Side-chain requirements of a nanobody directed at an HK97 gp10 family phage protein

The target is an HK97 gp10 family phage protein: MAKIKIGRLADEITSQLRKYSQVIADDVEQIMDDVTKEAVGRLKSKIQEVGLVQTGDYMRGWTRKRVPNGWVIHNKTEYRLAHLLEYGHATVDGGRVPGTPHIRPIEDWLEKEFEDRVEKAIKQ

The starting nanobody, numbered sequentially along its chain, is: EVQLVESGGGVVQPGGSLRLSCAASGFTFSFYDMYWYRQAAGIERELIASIYPDGSTEYVKSVKGRFTISRDNSENTMYLQMNSLRAEDTGLYYCAKKIYPSGGGIILQLKPELYWGQGTLVTVSS

Predicted complex (target, then binder):
């Protein structure tokens, strides 16, 4: 089964919300705020769990920023390092350093948690 | 300057094949999820395939098994191999990327902000 992207599911939910009051739209904004805040905390915990903590600077660099219609969780100082740690990278001699997944598990949790909370808000 | 340039569209008979290309520049291509969308006359653009930095892929049901998305990070190019084409595949095909990288972060947006190419036309008719 192909993984459902957050943006695609959010589009389906947003379409249904056009039939509901502004209050439901405000609930979705609050849910996004709440779950992305929680996701930052969970990501930092995951980083510690998988041993990606040397000085703590990488872990402390994770934060969220408000963007149009949502939030981005990112490392404010170490974006290139985050990508290389998650997916691994090739070495100059043709070998490969394997990745250490720590971002994708939190993204998966976030997708499910957002869907669950929005569904609950719609049914209330 | 971000640029996405599609090519490879054309006219083909039902059951035929086409290979689309998307040449990308102005960003670190290997850090981004990349997408193919299509738009038939009179309807909204629809996502049809996704490819992630690690090469993993996702497809909508209507194209799964017939279309193959791929990428060449050394050439900053994404491809869509379209086989067993049907009349309903006719439309304007766009490559797209999110404004924000997702290979080193997590994005939650209700309306994703995308950069779009100009599109390449695919016509499936006898």
């Amino acid at each position: 089964m192909a993984k459902i992207k957050i943006g695609r599911l959010a589009d389906e939910i947003t379409s249904q919300l056009r039939k509901y009051s502004q209050v439901i739209a405000d609930d979705v904004e609050q849910i996004m705020d709440d779950v992305t805040k929680e996701a930052v905390g969970r990501l930092k915990s995951k980083i510690q769990e998988v041993g990606l903590v040397q000085t703590g600077d990488y872990m402390r660099g994770w934060t969220r920023k408000r963007v149009p219609n949502g939030w981005v969780i990112h490392n404010k100082t170490e974006y290139r390092l985050a990508h290389l740690l998650e997916y691994g990278h090739a070495t100059v001699d043709g070998g490969r350093v394997p990745g250490t997944p720590h971002i994708r598990p939190i993204e998966d949790w976030l997708e499910k948690e957002f869907e669950d909370r929005v569904e609950k808000a719609i049914k209330q | 300057e971000v640029q996405l340039v599609e090519s490879g569209g054309g006219v083909v008979q039902p059951g035929g094949s086409l290979r689309l290309s998307c040449a990308a520049s102005g960003f670190t291509f290997s850090f981004y999820d990349m997408y193919w969308y299509r738009q038939a006359a009179g309807i909204e653009r629809e996502l049809i395939a996704s490819i992630y930095p690690d090469g993993s892929t996702e497809y909508v049901k209507s194209v799964k098994g017939r279309f193959t998305i791929s990428r060449d990070n050394s050439e900053n190019t994404m491809y869509l191999q379209m086989n067993s084409l049907r009349a309903e595949d006719t439309g304007l095909y766009y490559c797209a990327k999110k404004i924000y990288p997702s290979g080193g972060g997590i994005i939650l947006q209700l309306k994703p902000e995308l950069y779009w190419g100009q599109g390449t036309l695919v016509t499936v008719s006898s």

All structures and effects on binding described here are computational predictions, not measurements.

The first step combines L108I and L110R in CDR3. Binder Leu108 lies against target Ile6, Met32, Thr36, Leu110 and Phe114, and binder Leu110 against target Ala10, Val28 and Met32. Taken together, the substitutions are predicted to be binding-neutral, so the starting sequence remains the working design. Arg110 forms a salt bridge with target Glu29, while Ile108 keeps its backbone hydrogen bond but packs only against Phe114. A gain may be offsetting a loss.

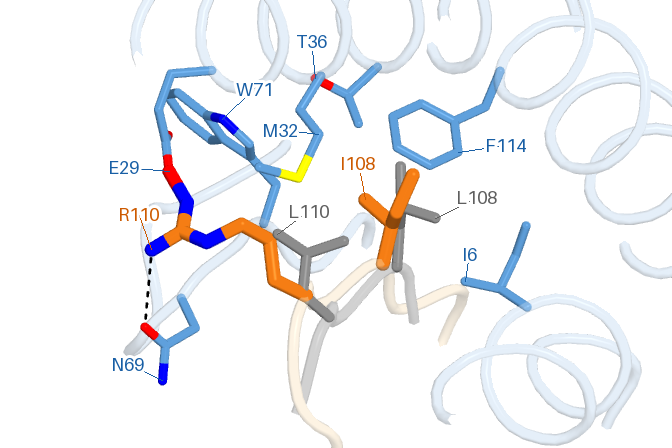
L108I and L110R near target Glu29, Met32 and Phe114, with old side chains gray, new ones orange and target residues blue. These views use one predicted model apiece and draw its polar contacts as dashes; the text follows the consensus of the predictions, so the two can differ.

The next step pairs I106M with L110I. Binder Ile106 sits among target Ile73, Ile103, Ile106 and Glu107, and binder Leu110 beside target Val28 and Met32. Due to this pair, the predicted interaction is undermined. No reliable pose emerges, but since both replacements are hydrophobic, shape probably matters at one or both sites.

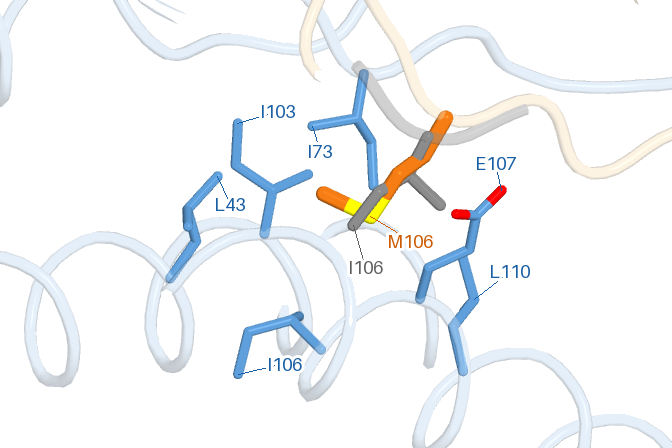
I106M among target Ile73, Ile103, Ile106 and Glu107.

I106L and L110F alter the same two hydrophobic contacts. Modelled with the target, this variant is seemingly a much weaker binder. Its placement is uncertain, though altered branching or the bulk of the ring could be responsible.

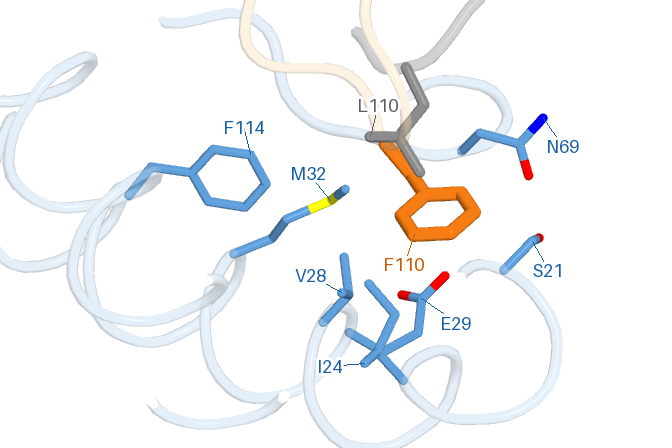
L110F near target Val28, Met32 and Phe114.

D33W and E113R replace binder Asp33, which grazes target Lys5, and Glu113, which rests on target Pro68. Jointly, they are predicted to disfavor binding. Without a dependable pose, the cause remains open.

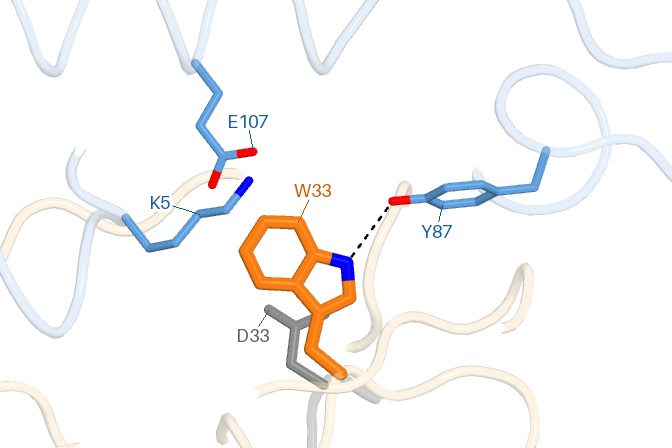
D33W near target Lys5, Tyr87 and Glu107.

D54V and Q109V follow. Binder Asp54 touches target Tyr87, while Gln109 meets target Val67 and Asn69 and hydrogen-bonds to the Pro68 backbone. With these substitutions, the computed interaction is weakened. The complex cannot be modelled confidently, but valine's side chain cannot make that hydrogen bond, which may contribute.

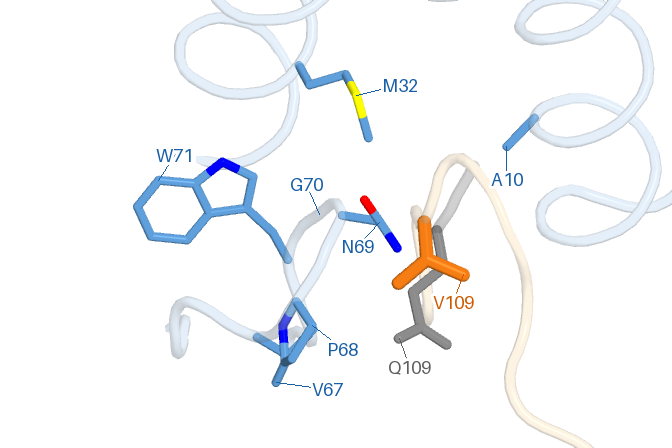
Q109V beside target Val67, Pro68 and Asn69.

Y52N and Y100K replace two binder tyrosines, the first against target Lys5 and the second against Val67 and Val72. The modelled variant seems no different as a binder and is not retained. The pose shifts, Asn52 only brushes target Arg104, and Lys100 has no stable partner. New contacts, including binder Pro101 on target Val72, may compensate.

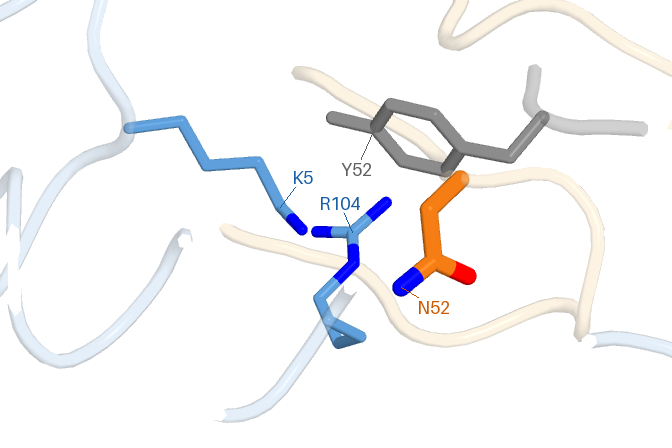
Y52N near target Lys5 and Arg104.

L108V and K111L change binder Leu108, set among target Met32, Thr36 and Phe114, and Lys111, which leans on target Asn69. Together they are predicted to disfavor binding strongly. No trustworthy pose results. Valine may be too short to fill the leucine's site, although its effect cannot be separated from that of K111L.

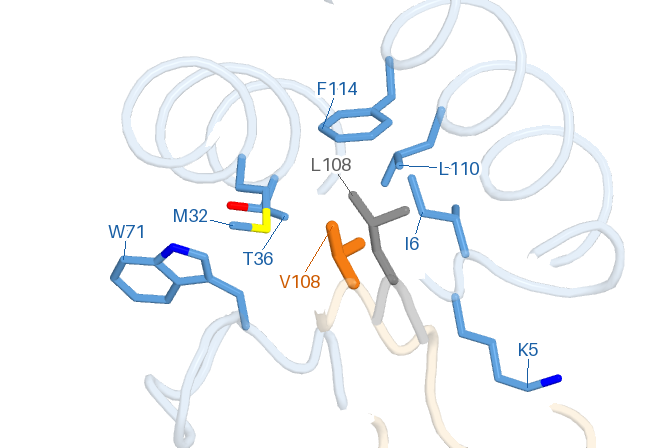
L108V among target Met32, Thr36, Trp71 and Phe114.

P101Y and G105I affect binder Pro101, against target Tyr79, and Gly105, which skims target Trp62, Ile73 and Ile103. The predicted interaction is undisturbed, and neither is kept. Tyr101 adds a hydrogen bond to the Tyr79 backbone, and Ile105 reaches target Val72 and His74. These contacts do not explain the absence of a gain.

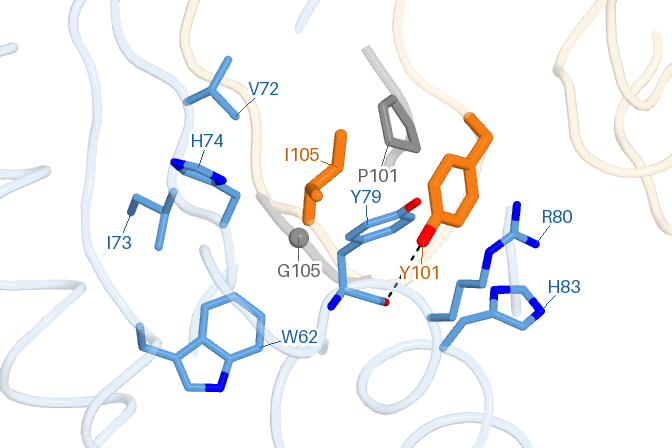
P101Y and G105I near target Val72, His74 and Tyr79.

F31I and P53S alter binder Phe31, lying on target Arg80 and His83, and Pro53, on target His83 and Tyr87. In the model, this variant seems to bind about as well, and the working design stays unchanged. Ile31 retains His83, which Ser53 scarcely reaches, suggesting that some packing here is dispensable.

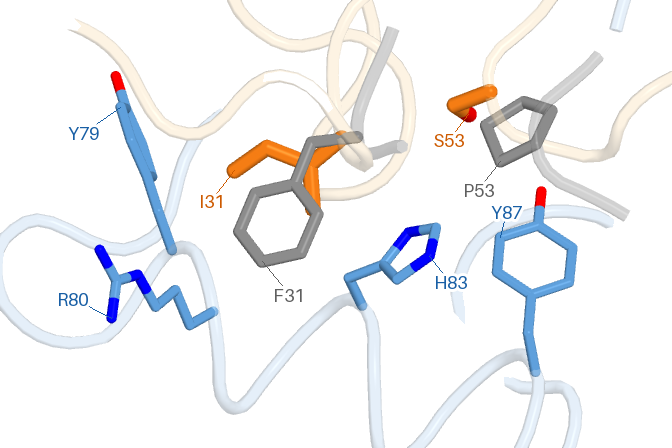
F31I and P53S beside target Arg80, His83 and Tyr87.

Y59L and E113F replace binder Tyr59, which has no persistent target contact, and Glu113, the neighbor of target Pro68. As a pair, they are predicted to disfavor binding. The pose is unresolved, although a second setback involving Glu113 hints that glutamate is preferred there.

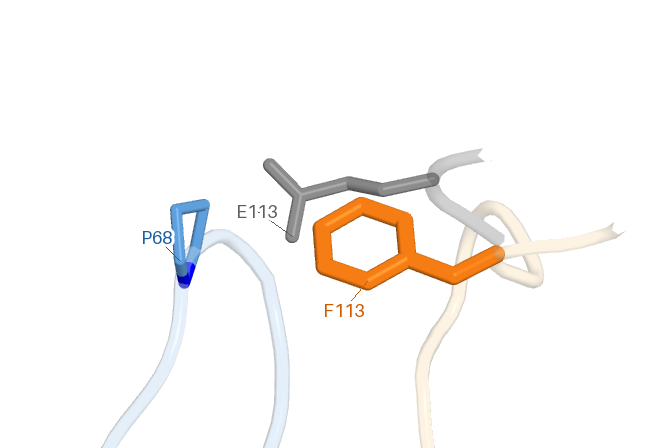
E113F beside target Pro68.

Y52F and I99K change binder Tyr52, against target Lys5, and Ile99, which lacks a stable target partner. Due to these substitutions, the predicted interaction is reinforced, and both enter the working design. Neither new residue touches the target consistently, so direct contacts do not explain the gain.

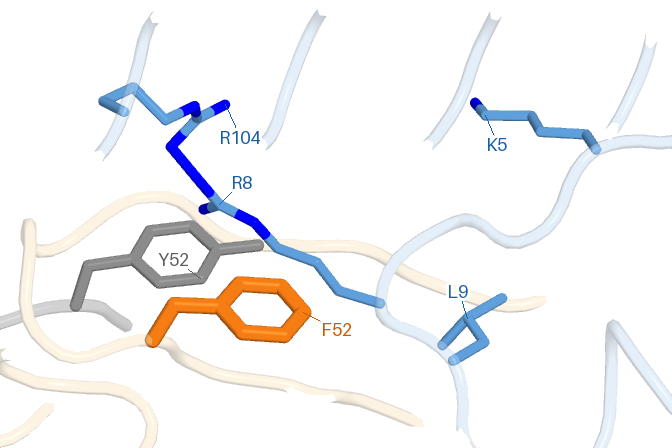
Y52F near target Lys5, Arg8 and Arg104.

On this background come F31Y and E113V. Binder Phe31 now touches target Tyr79, Arg80 and His83, and Glu113 still meets target Pro68. The modelled variant is seemingly a far weaker binder. In a shifted pose, Tyr31 keeps only His83, Val113 disengages, and binder Tyr100 and Lys111 lose target Val67 and Asn69. These losses apparently outweigh new salt bridges elsewhere.

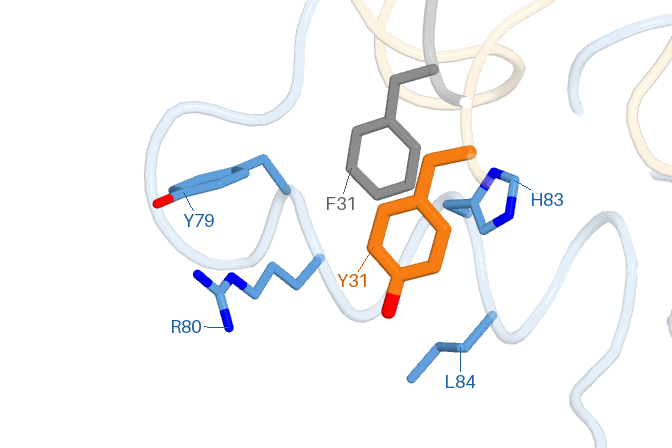
F31Y beside target Tyr79, Arg80 and His83.

S56Y and G105D replace binder Ser56, with no regular target contact, and Gly105, lightly touching target Trp62, Ile73 and Ile103. In combination, they are predicted to disfavor binding. Tyr56 reaches target Ala2 and Asp105 meets target Val72, but binder Tyr100 loses Val67. Placing a charge in largely nonpolar surroundings may be costly.

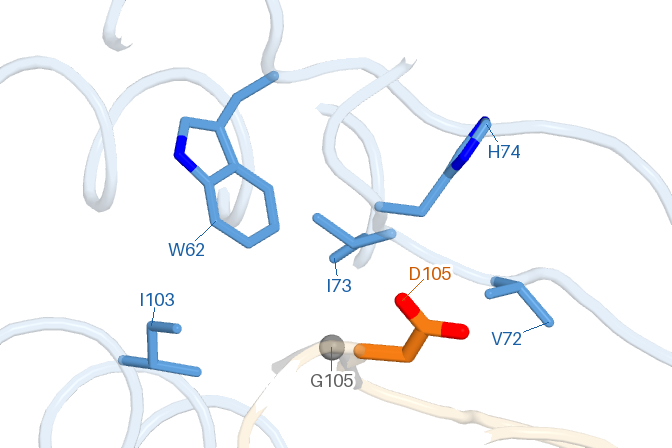
G105D near target Trp62, Val72 and Ile73.

G104M and L108K alter binder Gly104, which skirts target Trp62, Ala82 and their neighbors, and Leu108, which packs around target Met32 and bonds to the Trp71 backbone. With this pair, the computed interaction is undermined. The pose moves, Lys108 disengages, and Met104 takes over target Met32, Thr36 and Phe114, suggesting that this site prefers a hydrophobic occupant.

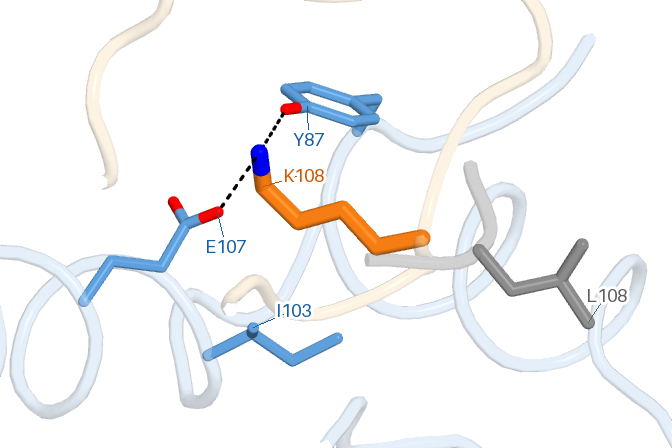
L108K, with the old binder laid onto the new pose, near target Tyr87, Ile103 and Glu107.

S56G and G105R return to the binder's unengaged Ser56 and to Gly105, at the edge of target Trp62. Modelled in complex, this variant is seemingly a weaker binder. Gly56 finds no partner, Arg105 lies on target Val72 and His74, and binder Phe31 loses target Tyr79. Since isoleucine was tolerated at 105, charge may be the difficulty, although both charged variants also replace Ser56.

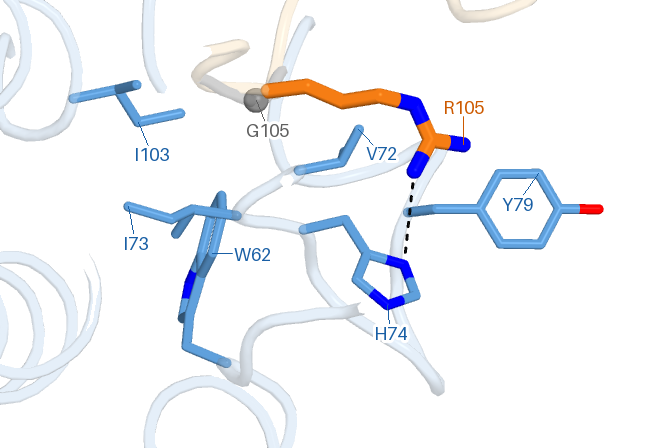
G105R near target Val72, His74 and Tyr79.

F31T and G103H change binder Phe31, on target Tyr79, Arg80 and His83, and Gly103, just within reach of target His83 and Tyr87. Taken together, they are predicted to disfavor binding sharply. His103 hydrogen-bonds to His83, but Thr31 makes no lasting contact. Loss of the ring's packing is a plausible cause, as is reduced loop flexibility.

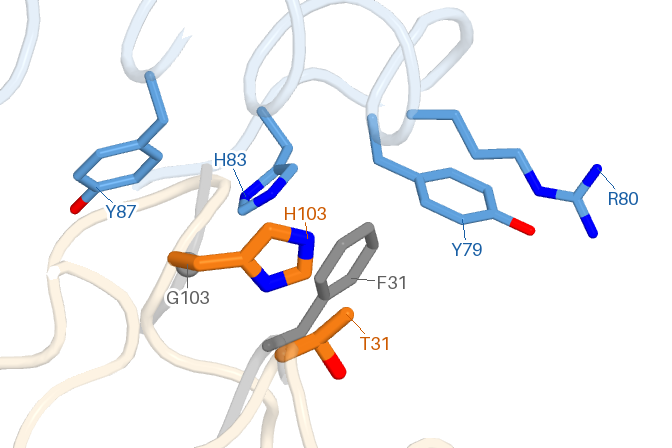
F31T and G103H near target Tyr79, Arg80, His83 and Tyr87.

K98N and L110R replace binder Lys98, which has no consistent target contact, and binder Leu110, now against target Val28, Met32 and Phe114. Due to this pair, the predicted interaction is reinforced, and both are kept. Asn98 remains unengaged. Arg110 preserves packing on Val28 and Met32, while adding a salt bridge to target Glu29 and hydrogen bonds with Thr14 and Asn69. Arginine's long stem and charged tip probably suit this mixed surface. L108I may have masked that benefit in the first step, but no variant isolates L110R.

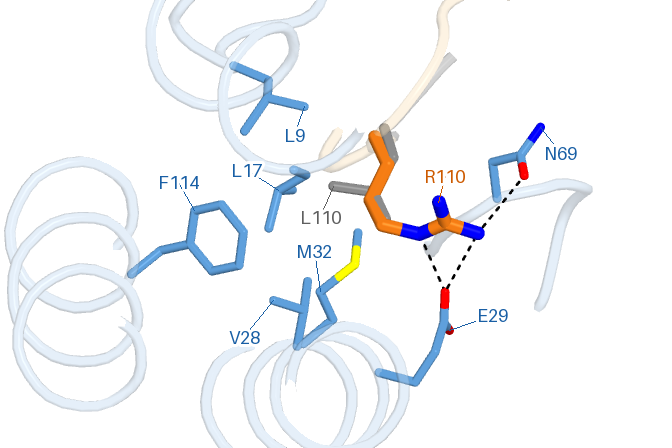
L110R among target Val28, Glu29, Met32 and Asn69.

The best design carries Y52F, K98N, I99K and L110R. It is predicted to bind far better than the start, with moderate confidence in the modelled interface. Its sequence is: EVQLVESGGGVVQPGGSLRLSCAASGFTFSFYDMYWYRQAAGIERELIASIFPDGSTEYVKSVKGRFTISRDNSENTMYLQMNSLRAEDTGLYYCAKNKYPSGGGIILQRKPELYWGQGTLVTVSS

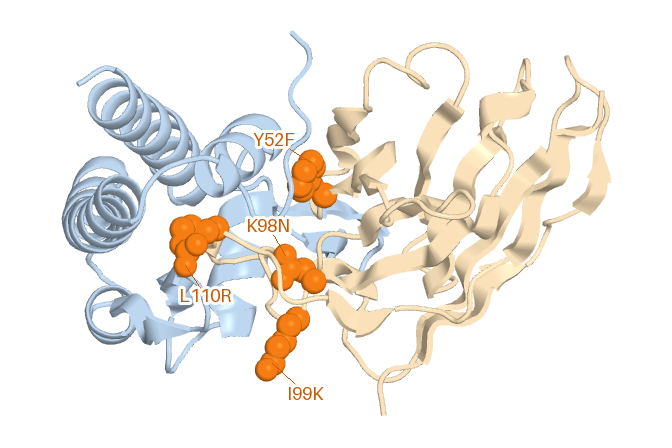
The final complex, with the target pale blue, the binder pale orange and the substituted side chains as orange spheres.

The predictions favor a CDR3 whose positions 106, 108 and 110 form backbone hydrogen bonds with target Ile73, Trp71 and Asn69, respectively. The preferred side chains are isoleucine at 106 and leucine at 108 for hydrophobic packing, and arginine at 110 to combine packing with a salt bridge to target Glu29. Binder Gln109, Lys111 and Glu113 support this segment along the target loop around Pro68, while position 31 favors phenylalanine or isoleucine against target His83. Because all substitutions were paired, individual preferences remain inferences. With that caution, the predictions argue against shortening or charging binder position 108, reshaping 106, charging 105, placing a hydroxyl-bearing residue at 31, or replacing Glu113.